# Side-chain edits to a minibinder for a flavin mononucleotide-binding protein

The target was a flavin mononucleotide-binding protein, or possibly one domain of it.

Target sequence: MIRDLNKKECLKMLSENYIGHLAYVYNNSPFVIPITYYYDQKNITVIGYSGEGHKTKALRLNNAIALEVCEIQSINNWQSILIQGTFHELDGATAKYQLHQFSLGVKKLVSKKEDKDLNFINEFSGKVNFEAVPIVYILKIEEITGKIRKPI

Its site comprised a helical stretch from Ala95 to Lys107, a long loop from Leu118 to Val133, and neighbors including Glu52. The binder was a helical protein of 91 residues.

Starting sequence: NREERKRRIVRRLLRQFEENLRELFAAALRGEVSDERVEANYEGLIMPMIHQLFLSGFDDEEVDEPEREARRLFRRELREYRRERARRRRQ

Computed backbone of the complex, before any changes:
């Protein structure tokens, strides 16, 4: 059985996950990469935090995005949502606020689903890639749709 | 004990931030980082530190003092960089 998810089901799935695939366009070609995100229900935004690179260069020219989030158990047992919207980089106090929401939100979800504690991770201690500085960004949701497949 | 653990985390992260700053400005003196990238890399160095503080259980108020210290370290390193750059241009 395959059916469409309604909006409430889509937003619930979005809120319970923290990994998705971000699609963007560069030189008329599609690109898709995995991202870690947090859905902020209060502000109806998706928060991301990642290194500067090809994605950010492309999105500064064309900020249209799609984000796919899926839960796949088997060929006949899965659900997937698609978000269409726009990418926006943040700086200053706004970036710090969103980074706080992202940090707490992802930490809570990872702890709950993976039984992992993100209280202190050693990865800030590595050398910084000066060509790929981290940025905080949001995705504004314009459309959300989804599908579910269940046995029977 | 909790406060002592938080102080150790702050010291470690600020030391790492200072080390990253020195590497940034050394790269800039070698011509590997432009002046525009120097400013962009400050934000890119401060955000990972703030992220780690939040992950470690610090709240908004508790990150303010470490952030201020990081800004002070950046300004100090920037002044030293500008002096050294000027010295190298004169020989």
């Amino acid at each position: 059985m395959i059916r469409d998810l309604n909006k409430k089901e889509c937003l619930k799935m979005l809120s319970e996950n923290y990994i998705g695939h971000l699609a963007y366009v560069y030189n008329n070609s599609p690109f898709v990469i995995p991202i870690t995100y947090y859905y902020d229900q209060k502000n109806i935004t998706v928060i991301g935090y990642s290194g500067e690179g090809h994605k950010t260069k492309a999105l500064r020219l064309n900020n249209a995005i799609a984000l796919e989030v899926c839960e796949i158990q088997s060929i006949n047992n899965w659900q997937s949502i698609l978000i269409q919207g726009t990418f926006h980089e943040l700086d200053g106090a706004t970036a710090k606020y969103q980074l706080h929401q992202f940090s707490l939100g992802v930490k809570k979800l990872v702890s709950k689903k993976e039984d992992k504690d993100l209280n202190f991770i050693n990865e800030f201690s590595g050398k910084v890639n000066f060509e790929a500085v981290p940025i905080v960004y949001i995705l504004k949701i314009e459309e959300i749709t989804g599908k579910i497949r269940k046995p029977i | 004990n909790r406060e002592e653990r938080k102080r150790r985390i702050v010291r470690r992260l600020l030391r790492q931030f200072e080390e990253n700053l020195r590497e940034l400005f050394a790269a800039a003196l070698r011509g590997e980082v432009s002046d525009e990238r120097v400013e962009a890399n400050y934000e890119g160095l401060i955000m990972p530190m703030i992220h780690q503080l939040f992950l470690s259980g610090f709240d908004d108020e508790e990150v303010d003092e470490p952030e201020r210290e990081a800004r002070r370290l950046f300004r100090r390193e920037l002044r030293e960089y500008r002096r050294e750059r000027a010295r190298r241009r004169r020989q």

All structures and binding outcomes here came from computation rather than experiment. Each mutant was made from, and compared with, the best design so far.

## Asn20Val + Gln52Tyr

Asn20Val + Gln52Tyr scored below the starting design and was dropped. In the binder's first helix, Val20 kept the contact with target Val128. In the second, Tyr52 lay against target Ile121 instead of Phe124, which binder Phe17 now touched. Either edit could have caused the decline.

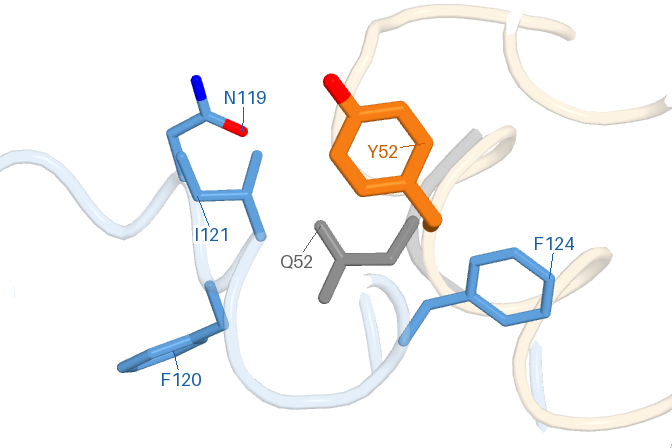
Gln52Tyr is shown near target Ile121 and Phe124, with the old side chain gray, the new one orange and target residues blue. Here and below, any dashes link polar atoms that lie close in one sampled model; a bond that most other predictions lack is treated as absent in the text.

## Leu24Val

Leu24Val left predicted binding about the same and was not kept. The shorter first-helix residue still met target Phe130 and added Val128, while binder Asn20 and Glu43 gained hydrogen bonds to the target backbone. Extra contacts did not translate into an advantage.

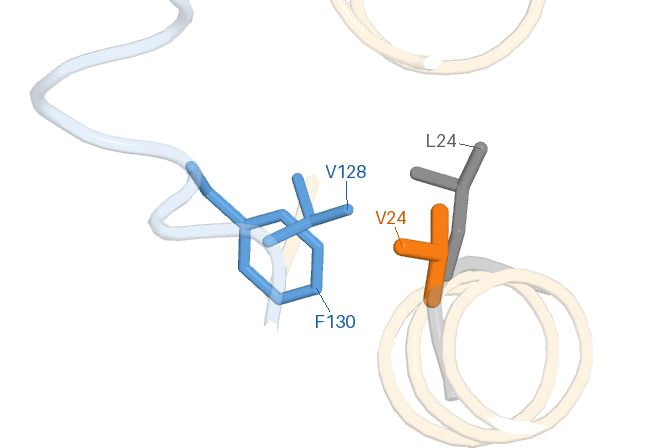
Leu24Val is shown with target Val128 and Phe130.

## Gln16Met

Gln16Met scored level with the starting design, which was retained. Both side chains rested on target Phe124 from the first helix, suggesting that this contact did not depend on a polar tip.

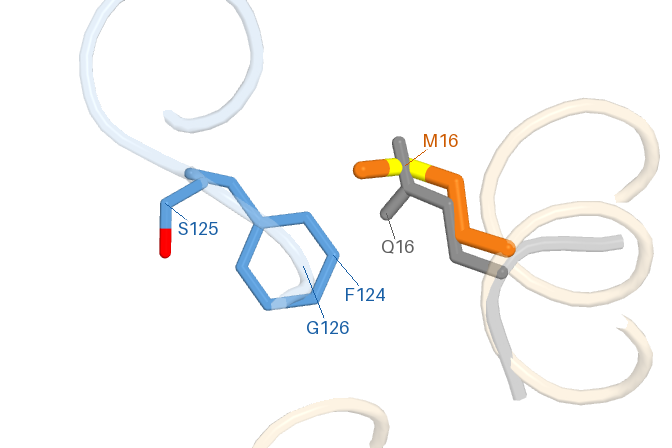
Gln16Met is shown with target Phe124, Ser125 and Gly126.

## Asn41Lys

By the model, Asn41Lys was about as likely to bind as its parent, and it was set aside. In the second helix, Asn41 had packed against target Phe130 and Val133 and hydrogen-bonded to the Phe130 backbone. Lysine kept the bond and traded the packing for a salt bridge with target Glu52, while binder Arg37 lost its own bond to Phe130. Gains and losses may have canceled.

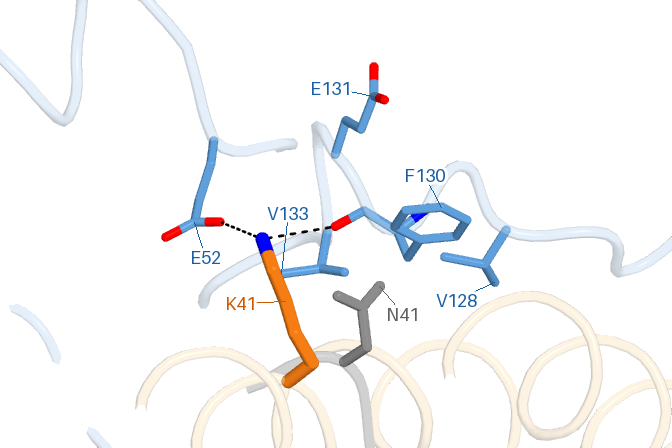
Asn41Lys is shown with target Glu52, Phe130 and Val133.

## Asn41Val

Asn41Val was predicted to stabilize the complex and became the best design so far. Valine gave up the hydrogen bond but stayed against target Val133. A compact nonpolar group probably suited this hydrophobic patch better than asparagine or lysine, whose polar ends are costly to remove from water.

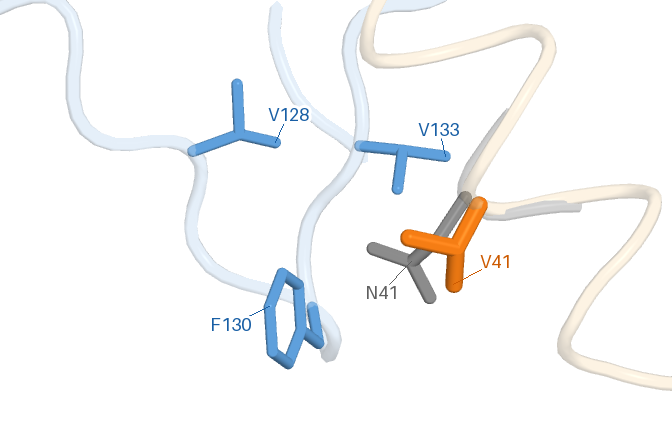
Asn41Val is shown with target Val128, Phe130 and Val133.

## Ser56Glu

Ser56Glu made no appreciable difference to predicted binding and was left out. Neither residue at this second-helix position engaged the target consistently. Binder Pro48, His51 and Gln52 gained contacts with target Asn122, without evident benefit.

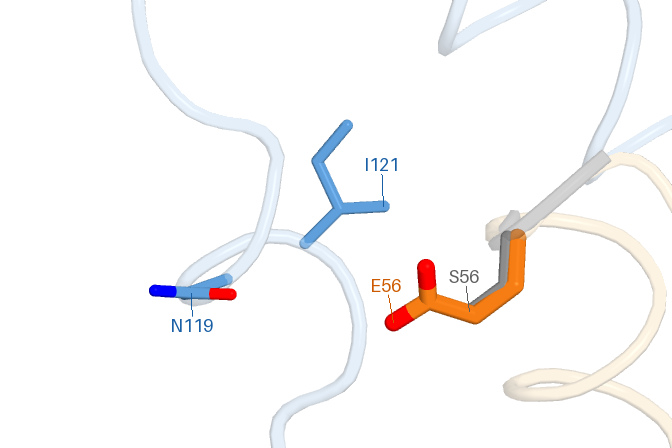
Ser56Glu is shown near target Asn119 and Ile121.

## Asp60Leu + Arg68Val

Asp60Leu + Arg68Val was expected to be a stronger binder, and both third-helix edits were carried forward. Asp60 had hydrogen-bonded to target His100, whereas leucine packed against Lys96, Tyr97 and His100. Their aliphatic chain and rings offer a plausible seat for a nonpolar residue. Position 68 made no lasting target contact in either form, but its contribution could not be separated.

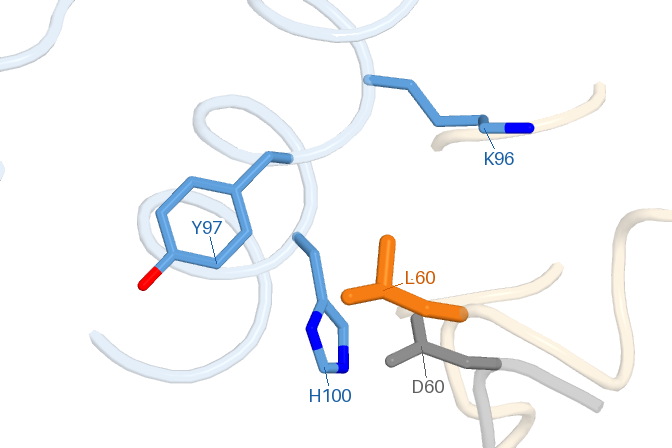
Asp60Leu is shown with target Lys96, Tyr97 and His100.

## Leu60Thr

Leu60Thr scored below the best design so far, so leucine stayed. Threonine touched only target His100, losing Lys96 and Tyr97, although binder His51 gained a contact with target Phe124. This single edit suggested that leucine's nonpolar reach mattered.

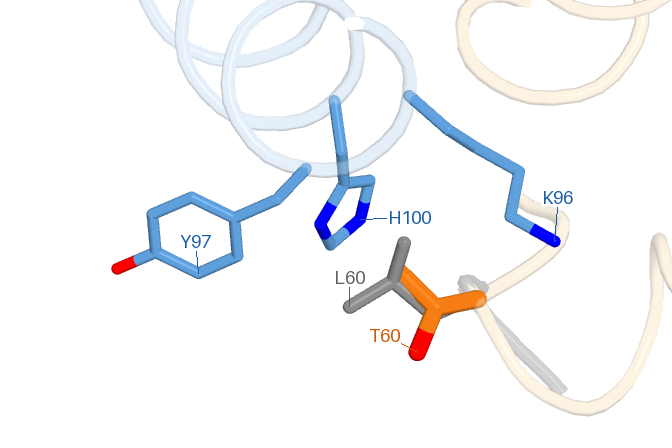
Leu60Thr is shown with target Lys96, Tyr97 and His100.

## Ile50Phe

The model made Ile50Phe more likely to bind, and it became the best design so far. In the second helix, isoleucine had contacted target Leu99. Phenylalanine instead lay against target Lys96, which binder Phe54 ceased to touch. The ring may have covered the lysine's long aliphatic chain more effectively.

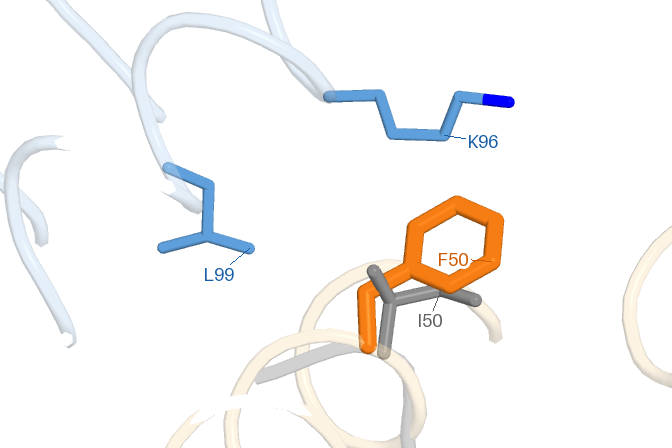
Ile50Phe is shown with target Lys96 and Leu99.

## Ala40Ser + Phe50Asn

Ala40Ser + Phe50Asn was predicted to destabilize the complex and was discarded. In the second helix, Ser40 lost alanine's marginal contact with target Val133, and Asn50 only grazed target Lys96 and Leu99. Binder Gln52 also left target Ile121. Removing the ring was a plausible cause, though the serine may have contributed.

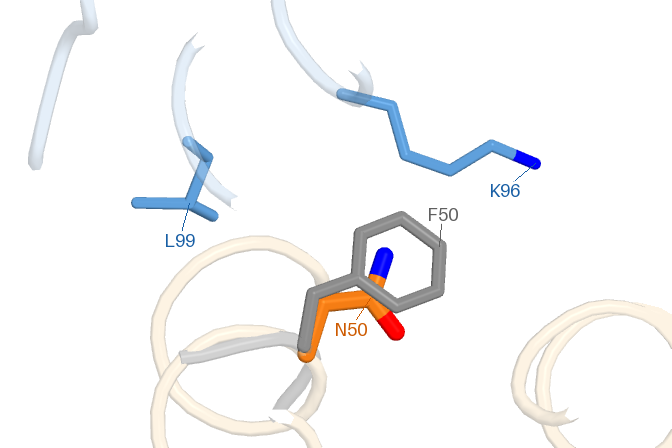
Phe50Asn is shown with target Lys96 and Leu99.

## Val63Lys

Val63Lys was expected to be a far weaker binder and was rejected. This third-helix valine had only brushed target Lys96, and lysine found no stable partner. Binder Asp64 lost its salt bridge to Lys96, while binder Met47 and Gln52 lost target Val136 and Ile121, respectively. New contacts, from binder Glu23 to target Lys127 and Met47 to Lys96, did not compensate. A positive charge beside Lys96 may have unsettled the interface.

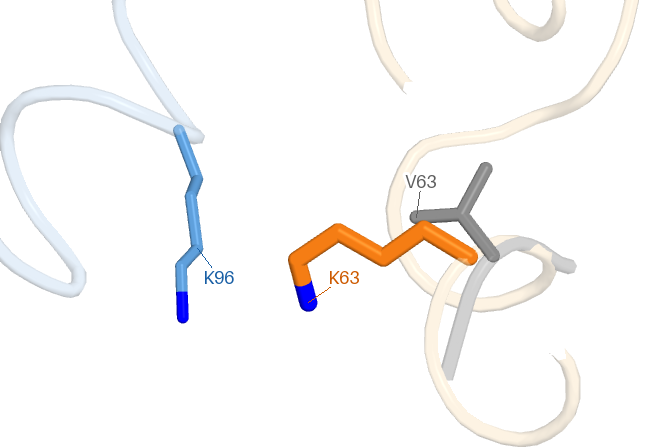
Val63Lys is shown with target Lys96.

## Gln16Thr + Leu55Tyr

Gln16Thr + Leu55Tyr scored below the best design so far and was not adopted. Thr16 kept target Gly126 but lost Phe124. In the second helix, Tyr55 preserved its packing and backbone hydrogen bond with target Lys107 but lost Ser103, as did binder Phe54. A shorter residue at 16 or a bulkier one at 55 could each have loosened the fit.

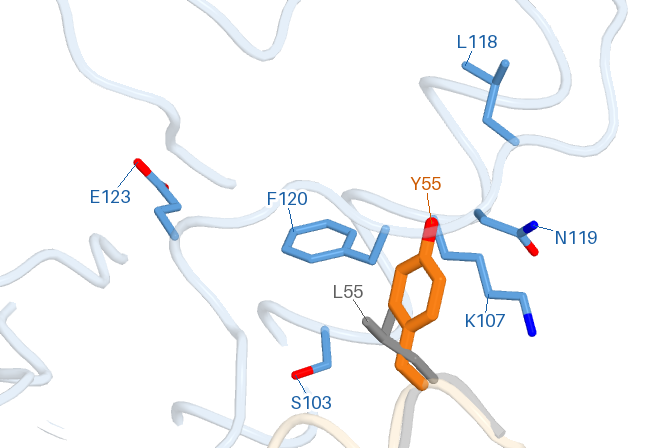
Leu55Tyr is shown with target Ser103, Lys107 and nearby loop residues.

## Arg5Ser + Gly44Val

Arg5Ser + Gly44Val was less likely to bind, by the model, and was abandoned. Position 5, in the first helix, remained out of steady contact. In the second, Gly44 had skimmed target Val128, Val133 and Pro134. Valine pressed on Val133, as did binder Arg37, but binder Val41 lost both Phe130 and Val133. The added bulk may have displaced Val41, although neither edit was tested alone.

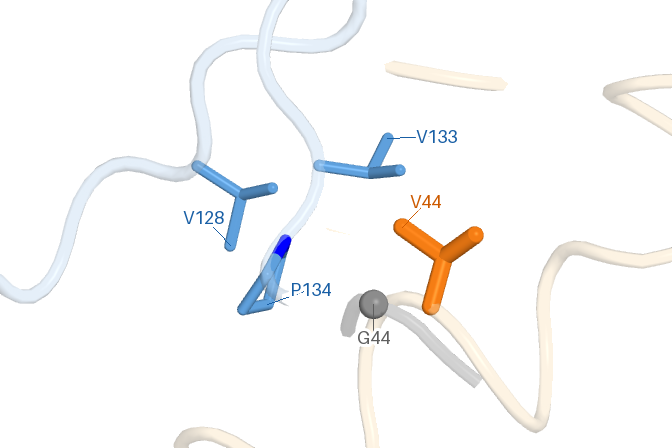
Gly44Val is shown with target Val128, Val133 and Pro134.

## Arg37Gln + Leu45Arg

Arg37Gln + Leu45Arg scored far below the best design so far and was discarded. Arg37 had formed a salt bridge with target Glu52 and a hydrogen bond to the Phe130 backbone, and Leu45 had covered target Val128. The model could not place the mutant reliably, so its contacts were unknown. Losing a charge pair or putting a charge against a nonpolar surface could each explain the large decline.

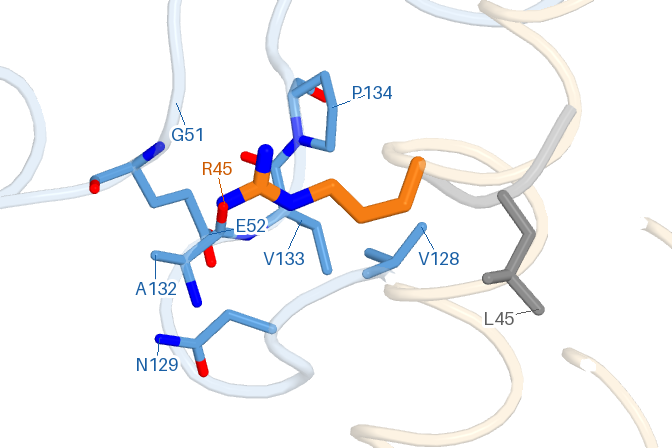
Leu45Arg is shown laid onto the earlier design's pose, near target Glu52, Val128 and Val133.

## Ile9Leu

Ile9Leu was predicted to leave the complex about as stable and was not retained. Neither isomer at this first-helix position held a target contact. Binder Glu43 gained a hydrogen bond to the target Gly92 backbone and binder Gln52 lost target Ile121, with no clear net effect.

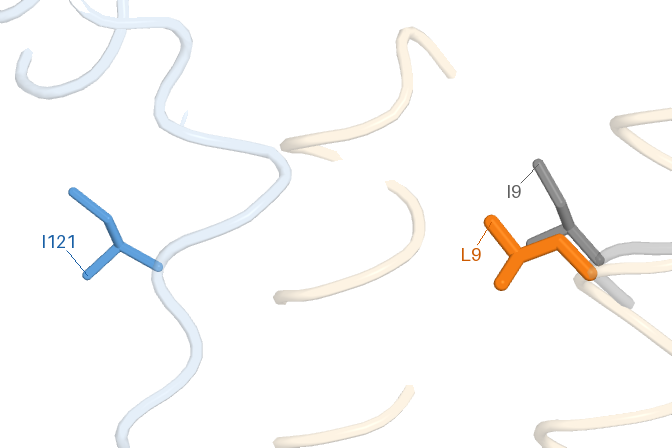
Ile9Leu is shown with target Ile121.

## The final design and the target's preferences

The best design overall carried Asn41Val + Ile50Phe + Asp60Leu + Arg68Val. It was expected to be a far stronger binder than the starting design, and its interface was modeled with confidence.

Final sequence: NREERKRRIVRRLLRQFEENLRELFAAALRGEVSDERVEAVYEGLIMPMFHQLFLSGFDLEEVDEPEVEARRLFRRELREYRRERARRRRQ

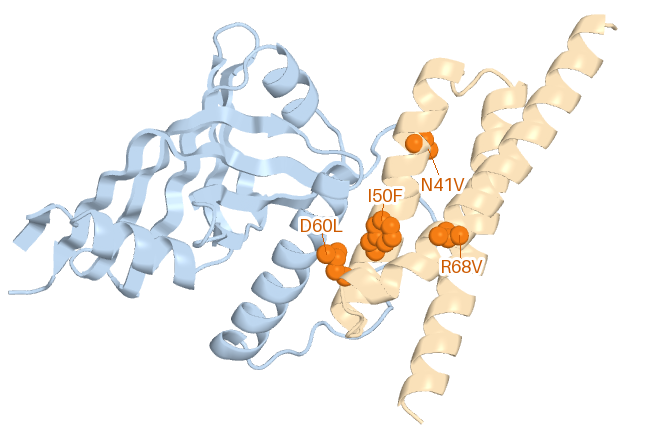
The final complex is shown with the target pale blue, the binder pale orange and side chains that differ from the start as orange spheres.

Along the target's helix, the predictions favored substantial nonpolar side chains on the binder: Phe50 against Lys96, and Leu60 across Lys96, Tyr97 and His100. Binder Asp64 and Glu67 paired with the charge of Lys96. Binder Met47, His51, Phe54 and Leu55 covered the surface from target Ala95 to Lys107, although their individual contributions were not isolated.

Along the target's loop, the predictions favored compact, nonpolar Val41 against Phe130 and Val133. The best design also kept binder Leu45 on target Val128, Gln52 on target Ile121 and Phe124, and Arg37 paired with target Glu52. Binder positions 16 and 24 tolerated methionine and valine, respectively.

The predictions most clearly disfavored lysine at binder position 63, beside target Lys96, and a short polar residue at 60. Paired edits gave less certain warnings against a small polar residue at 50, added bulk at 44, 52 or 55, and removing the charge at 37 or introducing one at 45.